The target is a WXG100 family protein from Actinomycetota, one of a group of small helical proteins exported by type VII secretion systems. The site lies on its helices and mixes charged, polar and hydrophobic side chains. The binder is an antibody Fv.

Target sequence: MAGQIRITPEDMHAQAGNYRKEADNVNNVIHNMDTLLHTLMGEWEGAASRSYNDRYQQLKPGFIQARDLINEIAAALDKTANTLSDTDNAIANGFRG

Starting design: VH: DVQLQESGPSLVKPSQTLSLTCSVTGDSITSNDWSWIRKFPGNRLEYMGFVLSDGIKAYNPSLKSRISITRDTSKNQYYLDLNSVTTEDTATYYCANGFFDYWGQGTLVTVSA VL: DIVLTQSPATLSVTPGNSVSLSCRASQSILTELHWYQQKSHESPRLLIKYATTLMSGIPSRFSGSGSGTDFTLSINSVETEDFGMYFCQQAYRLPYTFGGGTKLEIK

Each chain is numbered sequentially, not by an antibody scheme. Binder residues carry VH or VL, and unprefixed residues belong to the target. Every complex here is modeled, so structures and binding outcomes are predictions rather than measurements.

At the start, VH lies against the stretch from N27 to T39, while VL spans both that helix and the one bearing K60 to D68. Each round mutates the parent, the best design so far.

## Round 1: VH Y59->F

VH Y59->F, in CDR-H2, leaves predicted affinity about the same. The tyrosine only grazes H38, and the phenylalanine variant makes a backbone hydrogen bond to it. The hydroxyl appears dispensable, and the parent is kept.

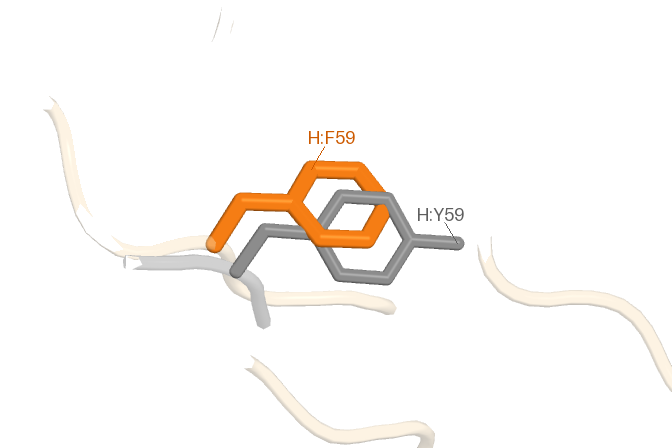
VH Y59->F has no target residue near enough to draw; close-ups show old side chains in gray, new ones in orange and target residues in blue. These views use one predicted model apiece and draw its polar contacts as dashes; a bond that most other predictions lack is treated as absent in the text.

## Round 2: VH Y59->E

VH Y59->E brings no predicted gain or loss. Glutamate also just brushes H38, suggesting that this side chain matters little to the interface. Elsewhere, VL K49 forms a salt bridge with D24, but the mutation is not kept.

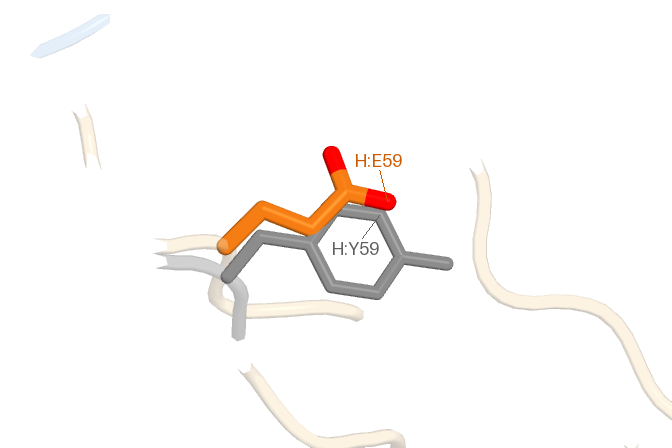
VH Y59->E, with no target residue close enough to show.

## Round 3: VL E32->T and Y92->F

Together, VL E32->T and VL Y92->F cause a large predicted loss. In the parent, VL E32 in CDR-L1 rests against I64 and forms a salt bridge with R67. VL Y92 in CDR-L3 contacts K60 and I64 and hydrogen-bonds to K60 through the backbone.

The variant cannot be placed reliably on the target and is dropped. Losing the acid is a plausible cause, though this round cannot separate the mutations.

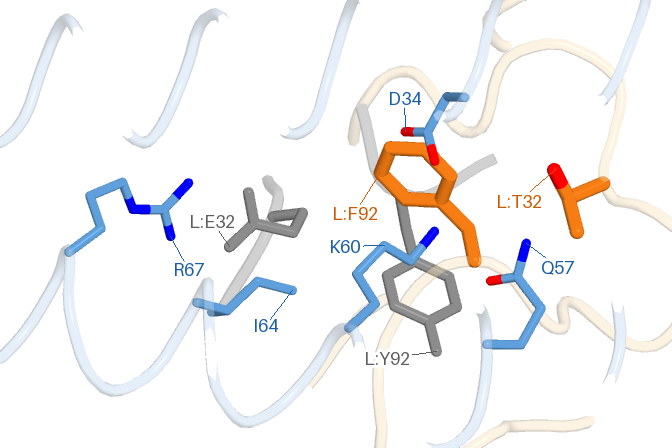
VL E32->T and Y92->F, with D34, Q57, K60, I64 and R67.

## Round 4: VH L52->Q

Predicted affinity holds steady with VH L52->Q. The CDR-H2 leucine sits against N32 and T35, whereas glutamine hydrogen-bonds to both and stays against T35. Nonpolar contacts with L36, H31 and D34 fade elsewhere, perhaps offsetting the new bonds. Leucine stays.

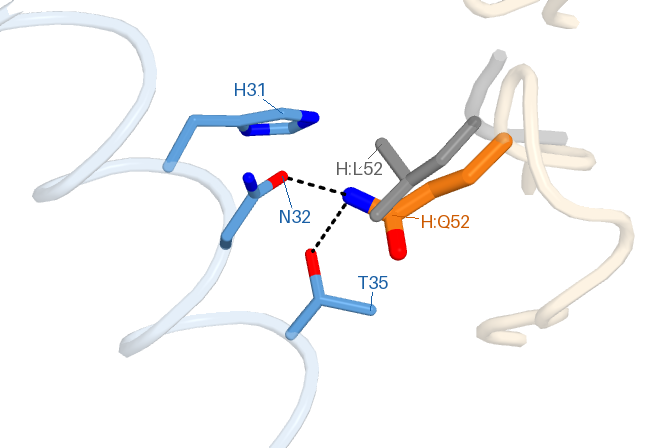
VH L52->Q beside H31, N32 and T35.

## Round 5: VH D54->S and A58->Y

Pairing VH D54->S with VH A58->Y, both in CDR-H2, gives a predicted gain. VH position 54 has no lasting target contact before or after. At VH 58, alanine hardly reaches T35 and H38, but tyrosine settles against H38.

Elsewhere, the VL K49 salt bridge to D24 appears, VL E32 comes near the like-charged D68, and contacts from VH K57 to T39 and VH F99 to H31 are lost. An aromatic ring against histidine is an appealing explanation, but neither mutation is tested alone. Both enter the new parent.

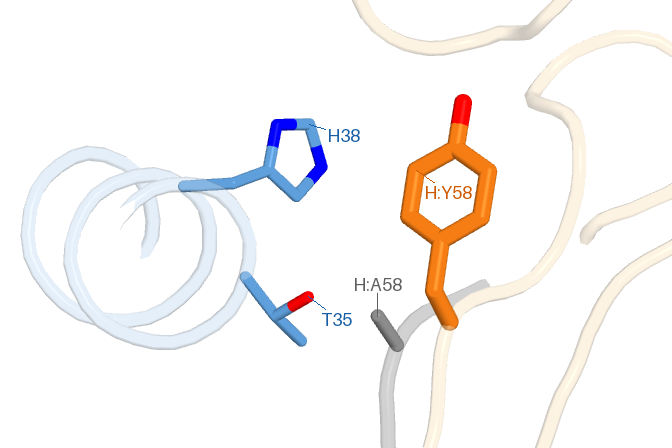
VH A58->Y next to T35 and H38.

## Round 6: VL T53->L

Predicted affinity increases with VL T53->L in CDR-L2. Threonine skims N71, and leucine skims both N71 and R20, so direct contacts explain little. VL E32 no longer sits close to D68, which may ease some repulsion. The leucine is carried forward.

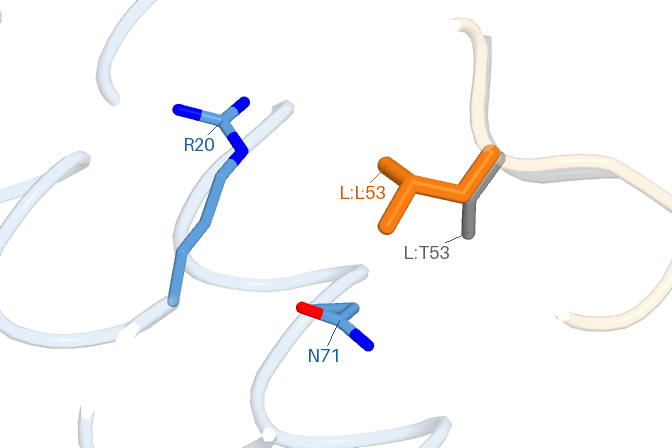
VL T53->L near R20 and N71.

## Round 7: VL Y96->W

VL Y96->W, in CDR-L3, makes no real difference to predicted affinity. Tryptophan keeps the contact with H31 but loses tyrosine's hydrogen bond to it, while VH L52 also comes against H31. That bond seems replaceable, and the parent stands.

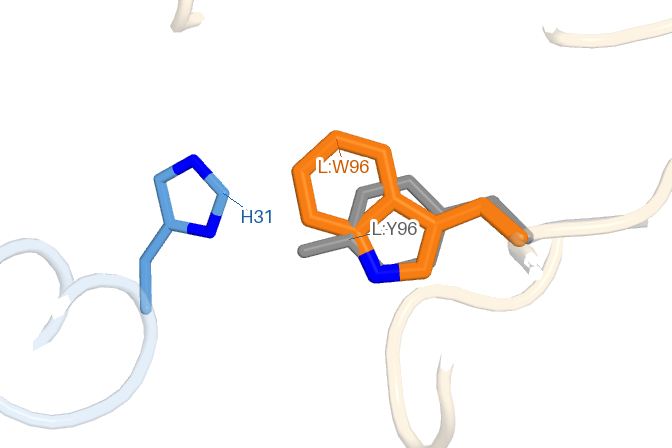
VL Y96->W alongside H31.

## Round 8: VL Y50->E

With VL Y50->E in CDR-L2, predicted affinity is essentially unchanged. Tyrosine lies against N27 and R67. Glutamate hydrogen-bonds to N27 and N71 and forms a salt bridge with R67, but also approaches the acidic D68, and VH F99 loses contact with D24. These effects may cancel, and the mutation is set aside.

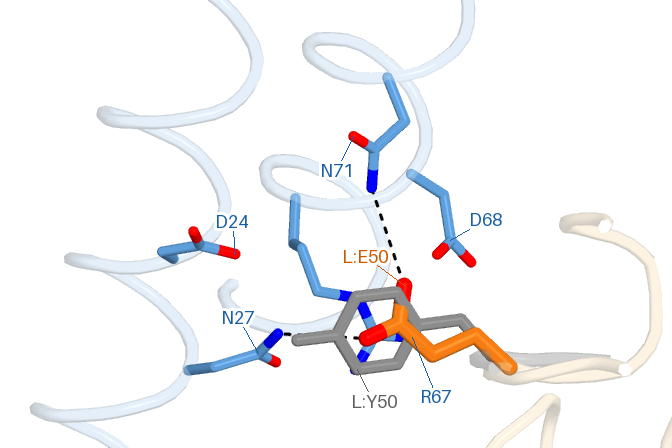
VL Y50->E among D24, N27, R67, D68 and N71.

## Round 9: VL Y50->L and R93->L

The combination of VL Y50->L and VL R93->L is predicted to be neutral. Leucine at VL 50 keeps the R67 contact but gives up N27. VL 93, in CDR-L3, stays peripheral, brushing Q57 before and both Q57 and K60 after. Neither original side chain looks essential, and neither mutation is kept.

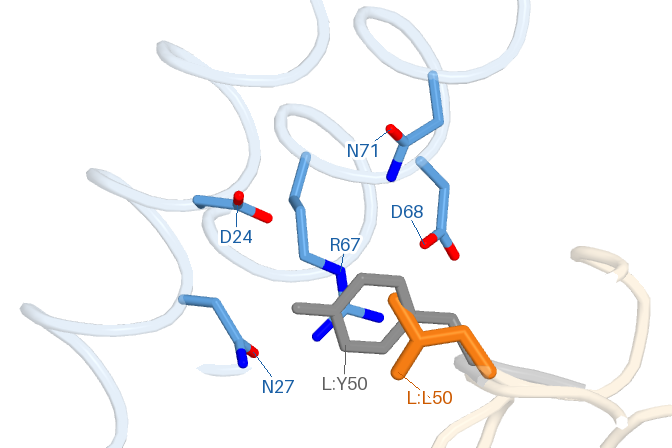
VL Y50->L with D24, N27, R67, D68 and N71.

## Round 10: VL L94->F

VL L94->F leaves predicted affinity level. This CDR-L3 leucine contacts D34, and the larger ring extends to H31, T35 and H38 as well. There is evidently room for it, but the contacts do not explain why broader coverage brings no benefit. The parent remains.

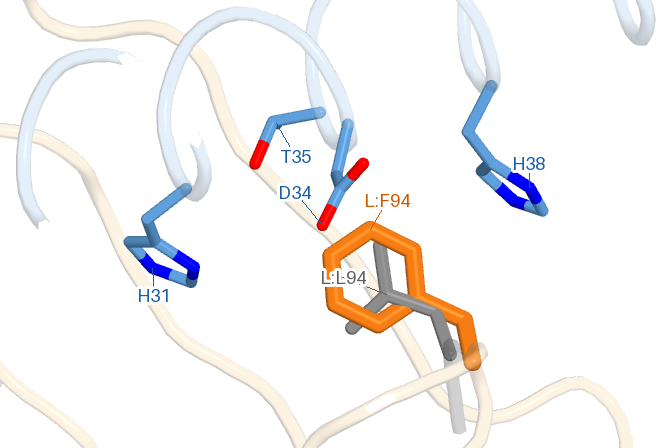
VL L94->F facing H31, D34, T35 and H38.

## Round 11: VH F99->Y, VL L53->F and L94->R

Combining VH F99->Y, VL L53->F and VL L94->R yields no net change in predicted affinity. In CDR-H3, VH 99 trades contacts with D24 and N28 for a hydrogen bond to N28. VL F53 reaches D68, N71 and E72, and VL R94 lies against D34 and T35 while hydrogen-bonding to H31 and T35.

Meanwhile, VH L52 leaves N32 and VL T31 loses its hydrogen bond to R67. Gains may be masking losses, and none of these mutations is adopted.

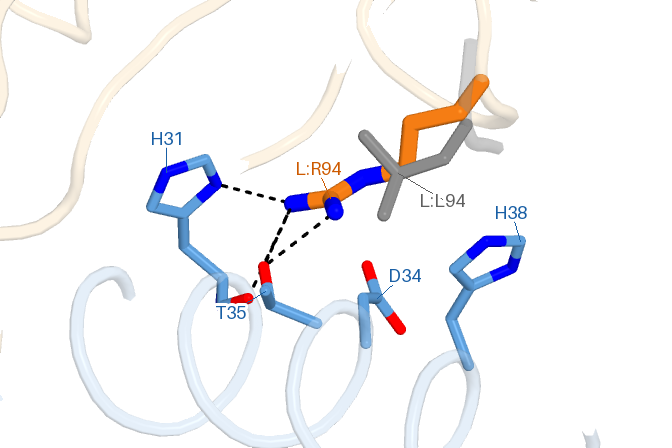
VL L94->R with H31, D34, T35 and H38.

## Round 12: VL K49->G

Predicted affinity decreases with VL K49->G. This framework lysine forms a salt bridge with D24, while glycine makes no lasting contact, and VL E32 again nears D68. The lost charge pair is a likely cause, although glycine could also loosen the neighboring loop. Lysine is retained.

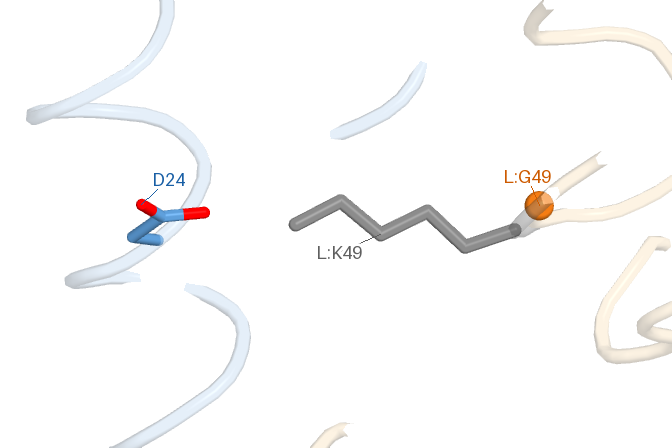
VL K49->G opposite D24.

## Round 13: VL E32->I

VL E32->I produces a large predicted loss, and the model finds no dependable binding position. Isoleucine might suit the hydrophobic I64, but it cannot pair with R67 as glutamate does. Changing this position alone is enough to disrupt the modeled complex, so glutamate stays.

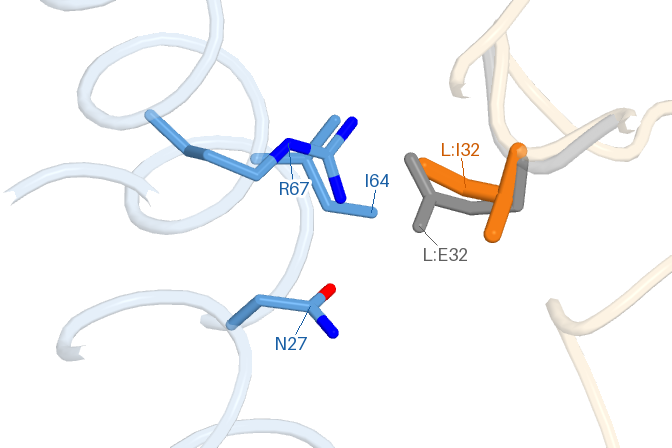
VL E32->I laid onto the parent's pose, with N27, I64 and R67.

## Round 14: VL T31->S

Predicted affinity hardly moves with VL T31->S in CDR-L1. Serine preserves threonine's hydrogen bonds to R67 and D68, which suggests that the shared hydroxyl matters more than the methyl group. The parent is unchanged.

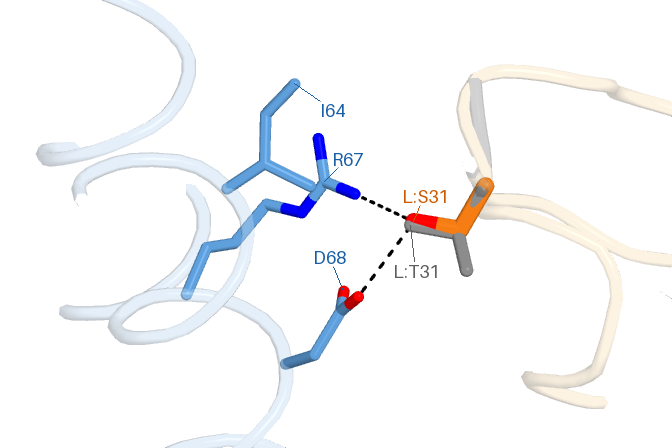
VL T31->S beside I64, R67 and D68.

## Round 15: VL E32->Q

Predicted affinity decreases sharply with VL E32->Q. The Fv takes a different pose, in which glutamine hydrogen-bonds to N18 instead of meeting I64 and R67. Glutamine has nearly glutamate's shape without its charge, so this result, along with the threonine and isoleucine variants, points to the salt bridge as an anchor. The mutation is discarded.

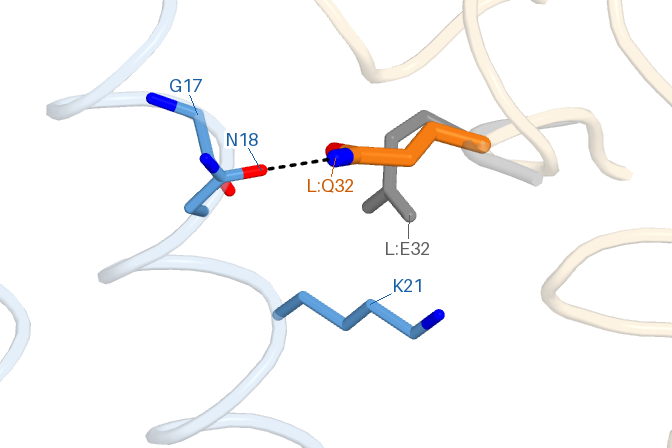
VL E32->Q near G17, N18 and K21, with the old binder laid onto the new pose.

## Round 16: VH D33->P, F50->I and VL Y50->W

VH D33->P, VH F50->I and VL Y50->W together give a predicted loss. VH 33, in CDR-H1, only grazes H31 either way. In CDR-H2, VH F50 lies against H31 and T35, but isoleucine scarcely reaches H31. VL W50 keeps the N27 and R67 contacts, adds N71 and hydrogen-bonds to N27.

Losing the ring at VH 50 may be the cost, or proline may distort its loop. The effects cannot be separated, and the parent is kept.

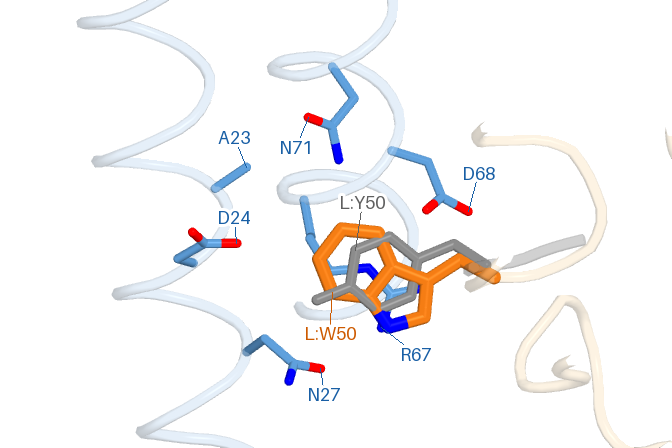
VL Y50->W with A23, D24, N27, R67, D68 and N71.

## Round 17: VH F50->Y, VL L53->V and Y96->Q

Predicted affinity increases when VH F50->Y joins VL L53->V and VL Y96->Q. VH Y50 keeps the ring against H31 and T35 and adds a hydrogen bond to T35. VL V53 rests on N71, which leucine only skimmed. VL Q96 gives up tyrosine's hydrogen bond and most of its contact with H31.

The closer fits at T35 and N71 may outweigh that sacrifice, though no single mutation can take the credit. All three are carried forward.

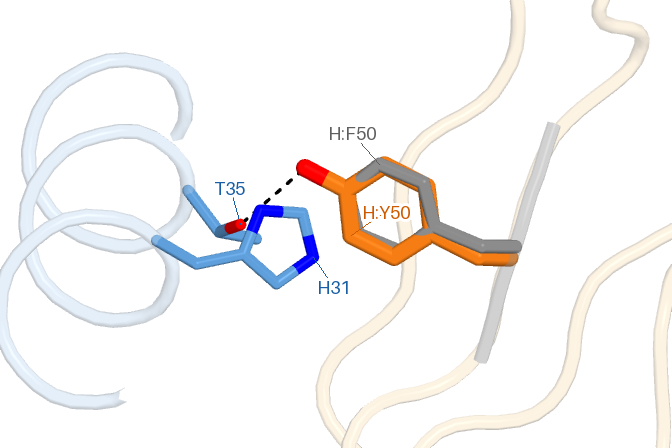
VH F50->Y against H31 and T35.

## What the target wants

The best design comes from round 17. It carries VH F50->Y, D54->S and A58->Y with VL T53->V and Y96->Q, for a large predicted gain over the start.

Final design: VH: DVQLQESGPSLVKPSQTLSLTCSVTGDSITSNDWSWIRKFPGNRLEYMGYVLSSGIKYYNPSLKSRISITRDTSKNQYYLDLNSVTTEDTATYYCANGFFDYWGQGTLVTVSA VL: DIVLTQSPATLSVTPGNSVSLSCRASQSILTELHWYQQKSHESPRLLIKYATVLMSGIPSRFSGSGSGTDFTLSINSVETEDFGMYFCQQAYRLPQTFGGGTKLEIK

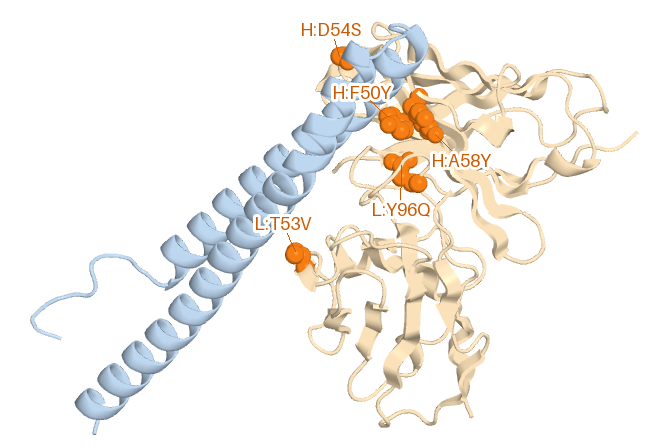
The final complex, with the target in pale blue, the binder in pale orange and side chains that differ from the start as orange spheres.

Above all, the predictions favor glutamate at VL 32, lying against I64 and paired with R67. They also favor lysine at VL 49 opposite D24. Nearby, either small hydroxyl side chain at VL 31 serves R67 and D68, and an aliphatic residue suits VL 53 beside N71.

The best modeled interface places tyrosines at VH 50, against H31 and T35, and VH 58, against H38, though both arrived with other mutations. VL Y92 covers K60 and I64 but is never tested alone. VH 52 and 59 and VL 50, 94 and 96 tolerate the single substitutions tried.

The predictions argue against neutralizing VL E32 or stripping away VL K49 and, more tentatively, against losing the ring at VH 50. Extra hydrogen bonds or bulk at the tolerant positions do not by themselves bring a predicted gain.